A phenylalanine on one helix, with a histidine beside it, marks the binding site on the target, a toprim domain-containing protein from Erysipelotrichales. All structures and binding outcomes here come from computation, not measurement.

Target sequence: MKNNNSRTLHVFESTIDLLSYLTLEKRKDSIFHRDNYLSIDGATLIGKSITNSTLPVALDHFLNKNDIRTIKLHLDNDRAGKDTTKIIYHHLHEQYEIQDCSPKKYKDVNEQLVKTDVKNHQIRIQ

Starting minibinder, 88 residues: MDELDVELYVNYKGSDDIEEYSATVRVNETPTINIKSDDGDVTLYLYLKLNDNGYLKVKLLDEDGNVVSSTYRGMKLHLMIRGLDDDD

The binder lays its sixth strand along the target strand carrying Y37 and S39, with target helices on either side. Substitutions always refer to the binder, and each round is compared with the running best, initially the starting design.

## Round 1

Problem: What does Y9V/S70Y, in the first strand and a loop, do?

Solution: It is predicted to impair binding. Y9 rested on target L38, A58, H61 and F62, and S70 on target D41. Valine may be too short to span the tyrosine's patch, but the variant has no reliable pose to check.

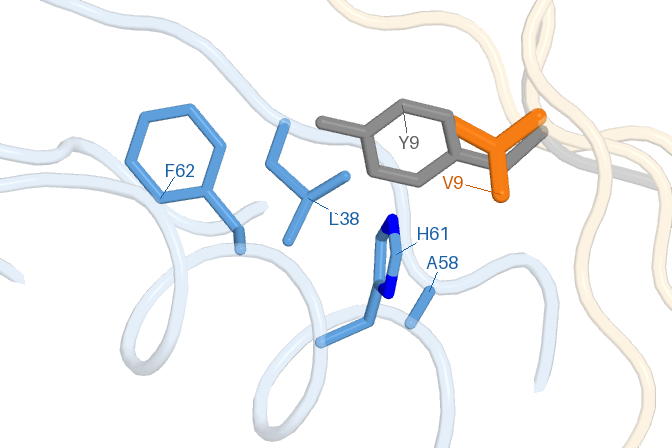
Y9V near target L38, A58, H61 and F62, with the old side chain gray, the new orange and target residues blue. These views use one predicted model apiece and draw its polar contacts as dashes; the text goes by what most predictions agree on, which may be fewer bonds.

## Round 2

Problem: How do two strand glutamines, E20Q/R82Q, fare?

Solution: The calculation strongly disfavors them. E20 formed a salt bridge with target K65, which neutral glutamine cannot do, and R82 hydrogen-bonded to target N36 and N66. No dependable pose emerges, and either change could be responsible.

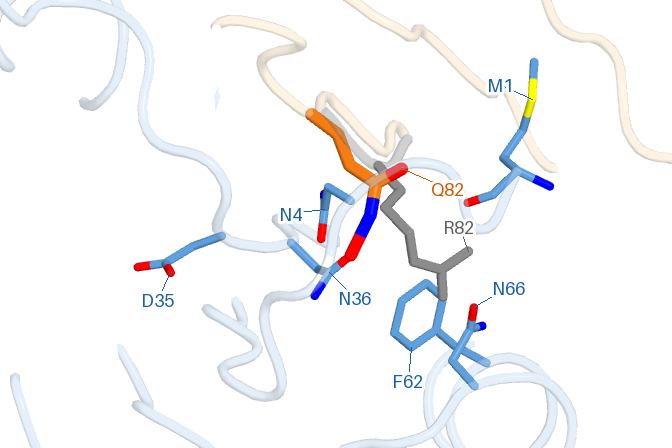
R82Q near target N4, N36, F62 and N66.

## Round 3

Problem: What follows from Y9Q/D16N/L79K/D86E, spread over strands and loops?

Solution: Affinity is expected to fall sharply, and the binder's placement is uncertain. Y9 loses its ring, and L79, which lay against target T15, becomes charged. Both plausibly remove useful nonpolar packing.

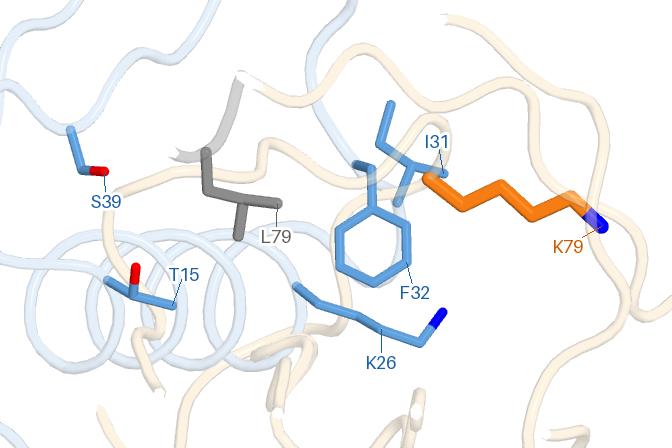
L79K, laid onto the earlier pose, with target T15, F32 and S39.

## Round 4

Problem: What about V58T/M80A, in the fifth and sixth strands?

Solution: The pair is predicted to improve binding greatly and becomes the running best. Threonine keeps valine's contact with target L19 and adds a hydrogen bond to its backbone. A80 gives up target L38 but still touches F62. Elsewhere, binder L46 reaches target L19, and binder S69 bonds to target T15. The smaller alanine may let the binder settle, though neither substitution is tested alone.

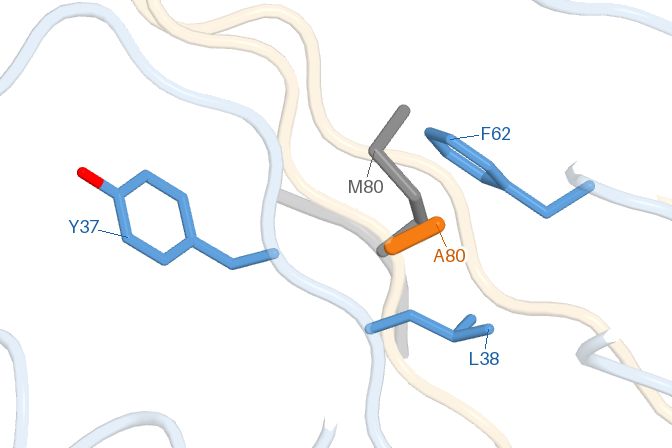
M80A beside target Y37, L38 and F62.

## Round 5

Problem: How does L4M/D16N/L60A/L79A, which includes two strand alanines, compare?

Solution: It is strongly disfavored by the calculation. A79 keeps its backbone bonds to target S39 but loses leucine's packing on T15, L18 and L19. The pose shifts, and M4's new contact with target F32 apparently cannot compensate.

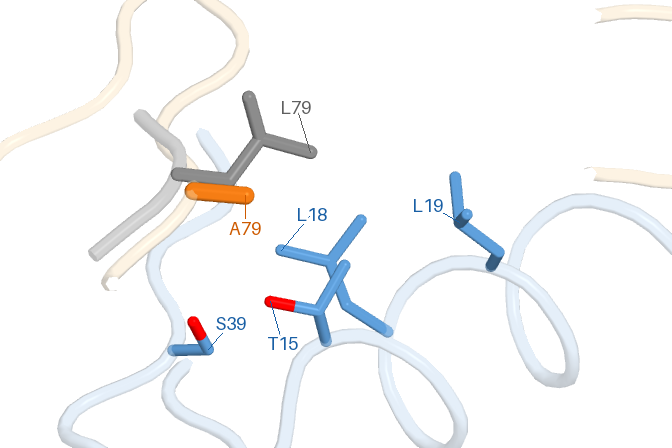
L79A with target T15, L18, L19 and S39.

## Round 6

Problem: What does E20R/L56K/K59L/L84Y, mostly in strands, bring?

Solution: A large loss of affinity is expected. R20 abandons target H61 and K65, perhaps repelled by the lysine. K56 loses leucine's hold on target L22, K26 and F32, a largely nonpolar surface ill suited to a charge. The binder shifts, with Y84 gaining a backbone bond to target H33.

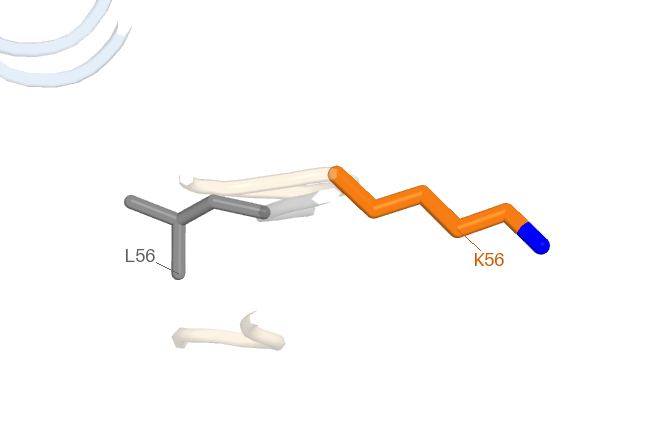
L56K, with the old binder laid onto the new pose and no target residue near enough to draw.

## Round 7

Problem: How does D5E/D16V/H78F/L79F, with adjacent rings in the sixth strand, fare?

Solution: It is predicted to impair binding. F78 spreads over target I40 and V57 but loses histidine's hydrogen bond to the D41 backbone. F79 keeps target T15 while losing L18 and L19, suggesting that the ring fits poorly. The pose also moves.

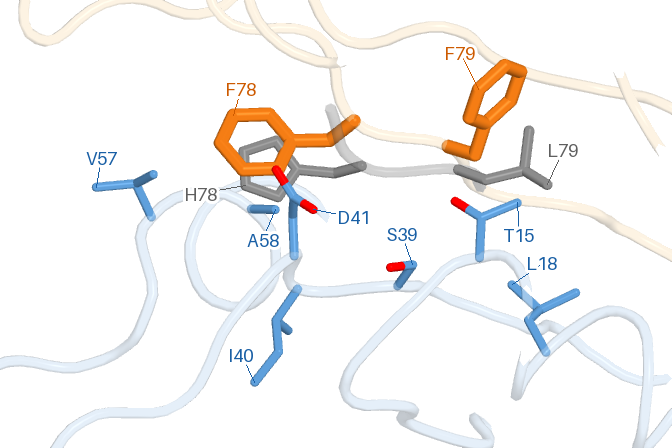
L79F/H78F with target T15, L18, I40, D41 and V57.

## Round 8

Problem: What happens with the strand substitutions L4R/L79S?

Solution: The calculation strongly disfavors the pair. S79 hydrogen-bonds to target T15 but no longer covers L18 and L19, while R4 only grazes target H33. A polar bond seems a poor trade for that nonpolar cover.

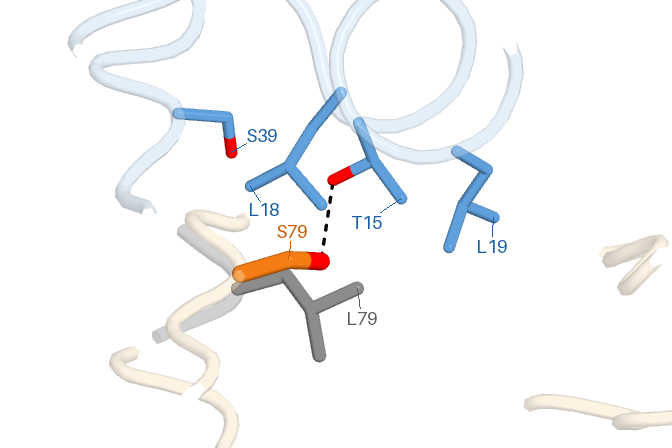
L79S with target T15, L18, L19 and S39.

## Round 9

Problem: And L79M/D85S, in the sixth strand and the tail beyond it?

Solution: This is expected to reduce affinity. M79 keeps leucine's contacts, so these do not explain the result. S85 drops aspartate's hydrogen bond to target N5, and binder L46 leaves target L19, either of which may contribute.

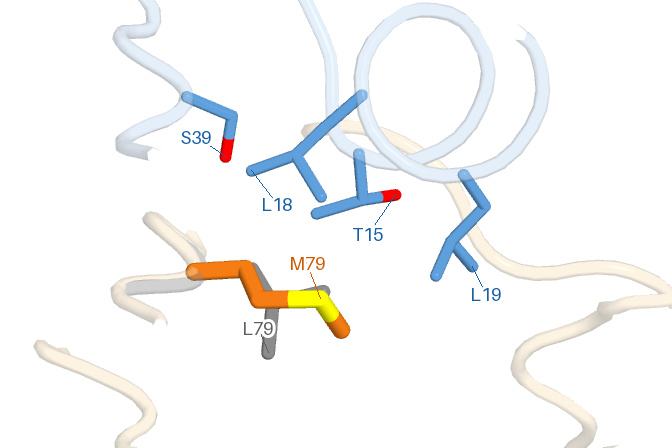
L79M with target T15, L18, L19 and S39.

## Round 10

Problem: What is the effect of D16F/I81V, in a loop and the sixth strand?

Solution: Predicted binding is about the same, and the running best stays. V81 loses target L18 but keeps its packing and backbone pairing with Y37, while F16 only brushes target V57. Both positions appear to allow some latitude.

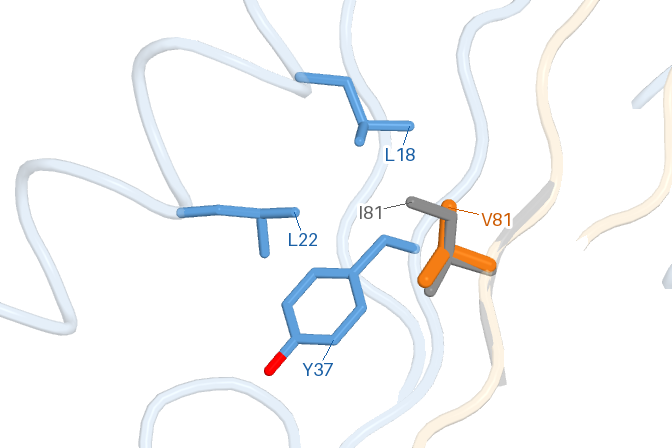
I81V with target L18, L22 and Y37.

## Round 11

Problem: How does Y9M/L56M/T58N/G83Y, across two strands and the tail, compare?

Solution: It is predicted to impair binding severely. M9 scarcely reaches the tyrosine's patch, and M56 loses target L22, K26 and F32. N58 bonds to the backbone of target I16 instead of L19. Y83 gains packing but forfeits glycine's bonds to target N4 and D35.

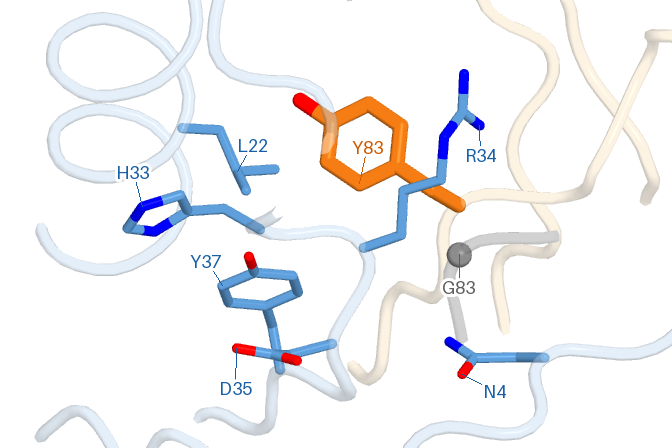
G83Y with target N4, L22, R34, D35 and Y37.

## Round 12

Problem: What comes of E20D/T58I/K76R/G83A, in three strands and the tail?

Solution: The set is disfavored by the calculation. I58 touches target L19 but has no hydroxyl to bond to its backbone, a plausible cost. R76 also loses lysine's contact with target D41, whereas D20 and A83 keep their predecessors' polar bonds.

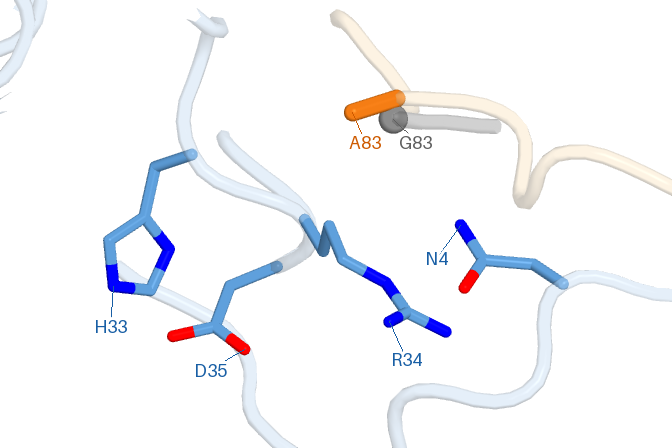
G83A with target N4, H33, R34 and D35.

## Round 13

Problem: What does K59L/S70N/T71H/K76R, in two strands and the loop between them, do?

Solution: It is expected to enhance affinity and becomes the running best. Where serine and threonine barely reached the target, N70 and H71 hydrogen-bond to its D41, and N70 also bonds to the backbone of target E13 and T15. R76 now forms a salt bridge with D41, while L59 stays marginal. Surrounding the aspartate with donors probably helps, but the credit is shared.

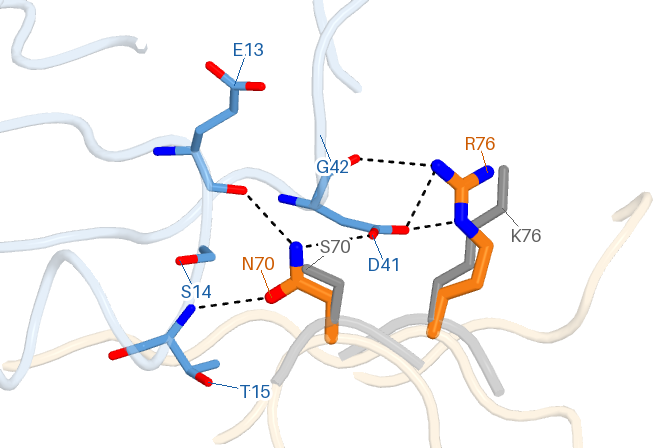
S70N/K76R with target E13, S14, T15 and D41.

## Round 14

Problem: How do the strand substitutions K57V/H78F fare?

Solution: They are predicted to impair binding greatly. F78 again adds target I40 and V57 to histidine's contacts, and position 57 touches nothing steadily before or after. Binder D16 and L46 lose their target contacts, so the ring may disturb the overall fit.

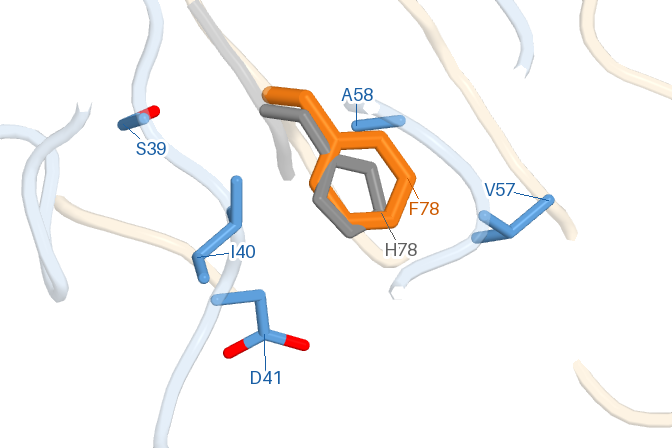
H78F with target I40, D41, V57 and A58.

## Round 15

Problem: What about the modest chemical changes of I18L/E20D/T58V/G83A, in loops and strands?

Solution: The calculation strongly disfavors them. V58 loses threonine's hydrogen bonds to target L19 and T23, again suggesting that the hydroxyl matters. A83 also loses the bond to target N4, while L18 and D20 retain most earlier contacts.

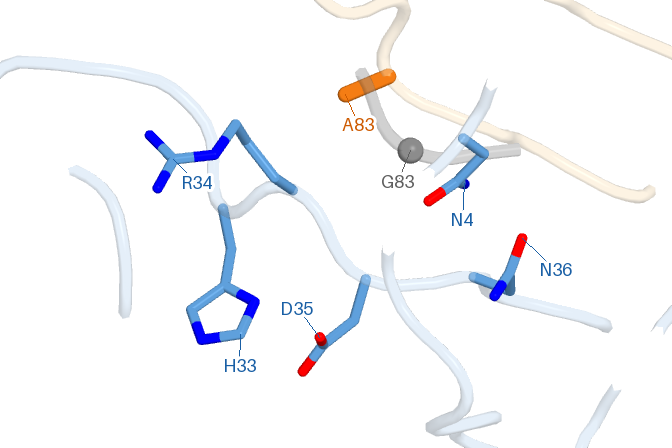
G83A with target N4, H33, R34 and D35.

## Round 16

Problem: What follows from Y9F/P31E, in the first strand and a loop?

Solution: Affinity is expected to drop steeply. F9 keeps tyrosine's contacts, and position 31 has no steady ones, so the local contacts offer no explanation. The missing hydroxyl could matter, or proline may have shaped the binder's loop.

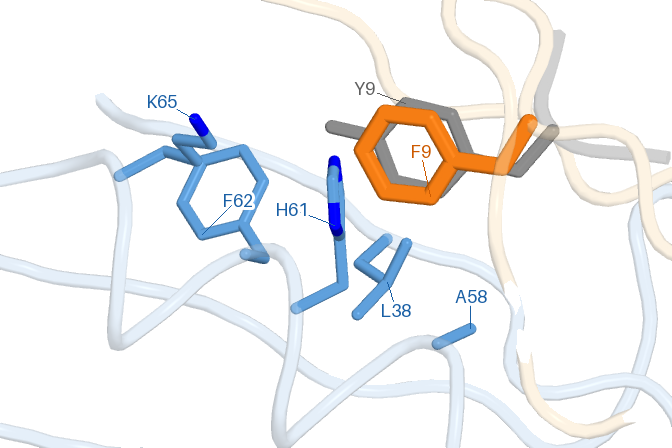
Y9F with target L38, A58, H61 and F62.

## Round 17

Problem: How does N11R/N70L/G83A/D85P, mostly in loops, compare?

Solution: It is predicted to impair binding substantially. L70 still touches target D41 but cannot make asparagine's hydrogen bonds to E13, T15 and D41, a likely cost. R11 gains packing on target V57, and A83 trades target N4 for D35 and N36.

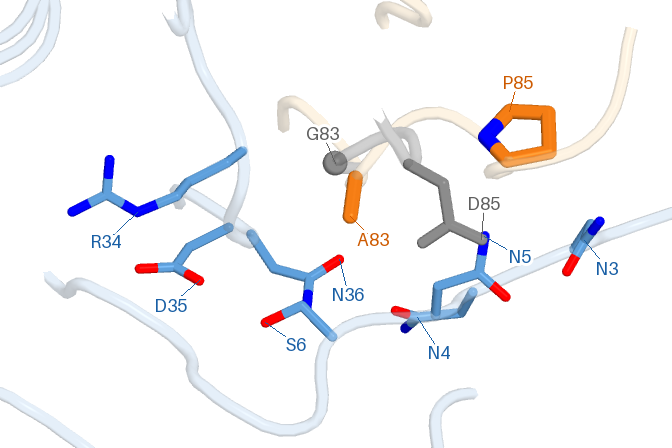
G83A/D85P with target N4, N5, D35 and N36.

## Round 18

Problem: What do the tail substitutions G83A/L84R do?

Solution: Expected affinity is essentially unchanged, and the running best stays. A83 bonds to target N36 instead of N4, and R84 gives up leucine's contact with target K2. This suggests that G83A was not the main liability in earlier rounds.

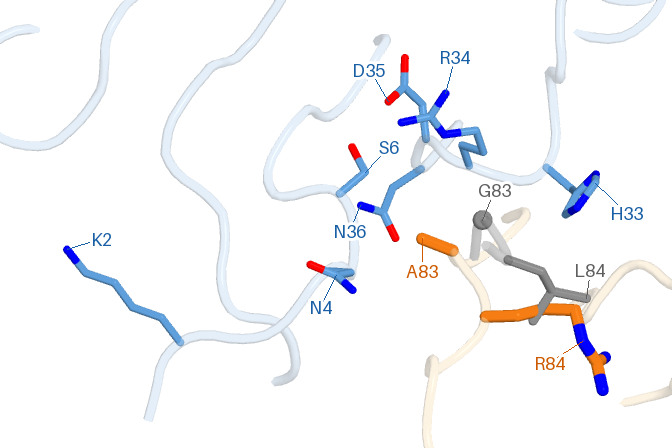
G83A/L84R with target K2, N4, D35 and N36.

## Round 19

Problem: What is the effect of L60V/D86L, in the fifth strand and the tail?

Solution: The pair is strongly disfavored by the calculation. L60 only skimmed target T15 and L19, V60 has no steady contact, and neither residue at 86 has one. The direct contacts explain little, though binder D2, L4 and V27 come away from target H33 and F32.

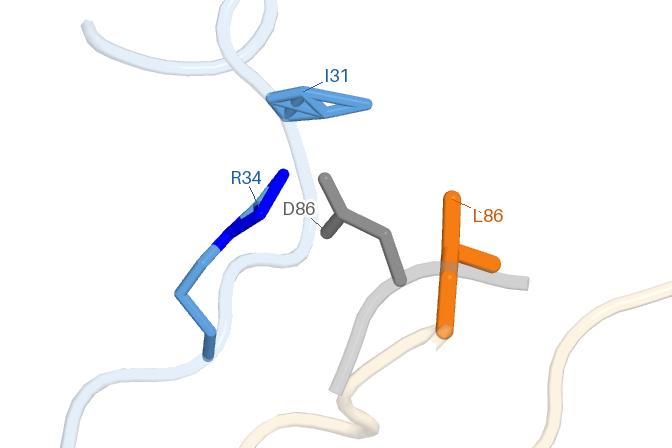
D86L with target I31 and R34.

## What the target wants

The best design is that of round 13, carrying V58T/M80A and K59L/S70N/T71H/K76R. It has a confidently modelled interface and is predicted to bind far better than the start.

Final sequence: MDELDVELYVNYKGSDDIEEYSATVRVNETPTINIKSDDGDVTLYLYLKLNDNGYLKTLLLDEDGNVVSNHYRGMRLHLAIRGLDDDD

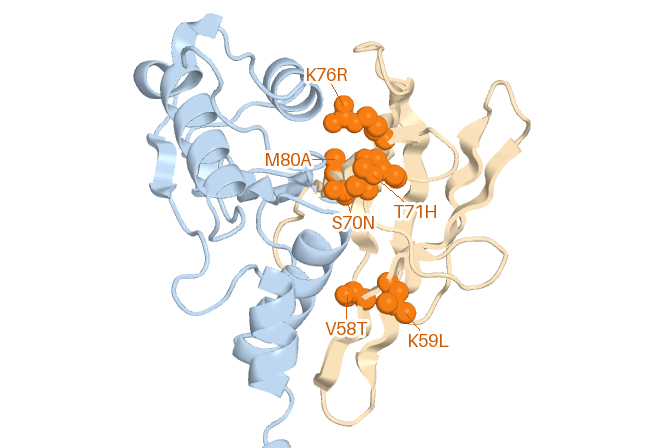
The final complex, with the target pale blue, the binder pale orange and side chains that differ from the start as orange spheres.

The predictions favor a binder strand paired with target Y37 and S39, with leucine at 79 covering target T15, L18 and L19, and alanine at 80 against target F62. They also favor binder Y9 over the patch around target F62, binder L56 against target L22, K26 and F32, and binder E20 opposite target K65.

Polar groups are favored where they find partners: binder T58 beside target L19 and T23, and binder N70, H71 and R76 around target D41. Binder positions 16, 81, 83 and 84 seem to tolerate some change.

The calculations argue against replacing Y9 or L79, putting a positive charge at 20 or 56, placing phenylalanine at 78, or making 58 or 70 nonpolar. Every round combines substitutions, so these preferences for individual positions remain inferences.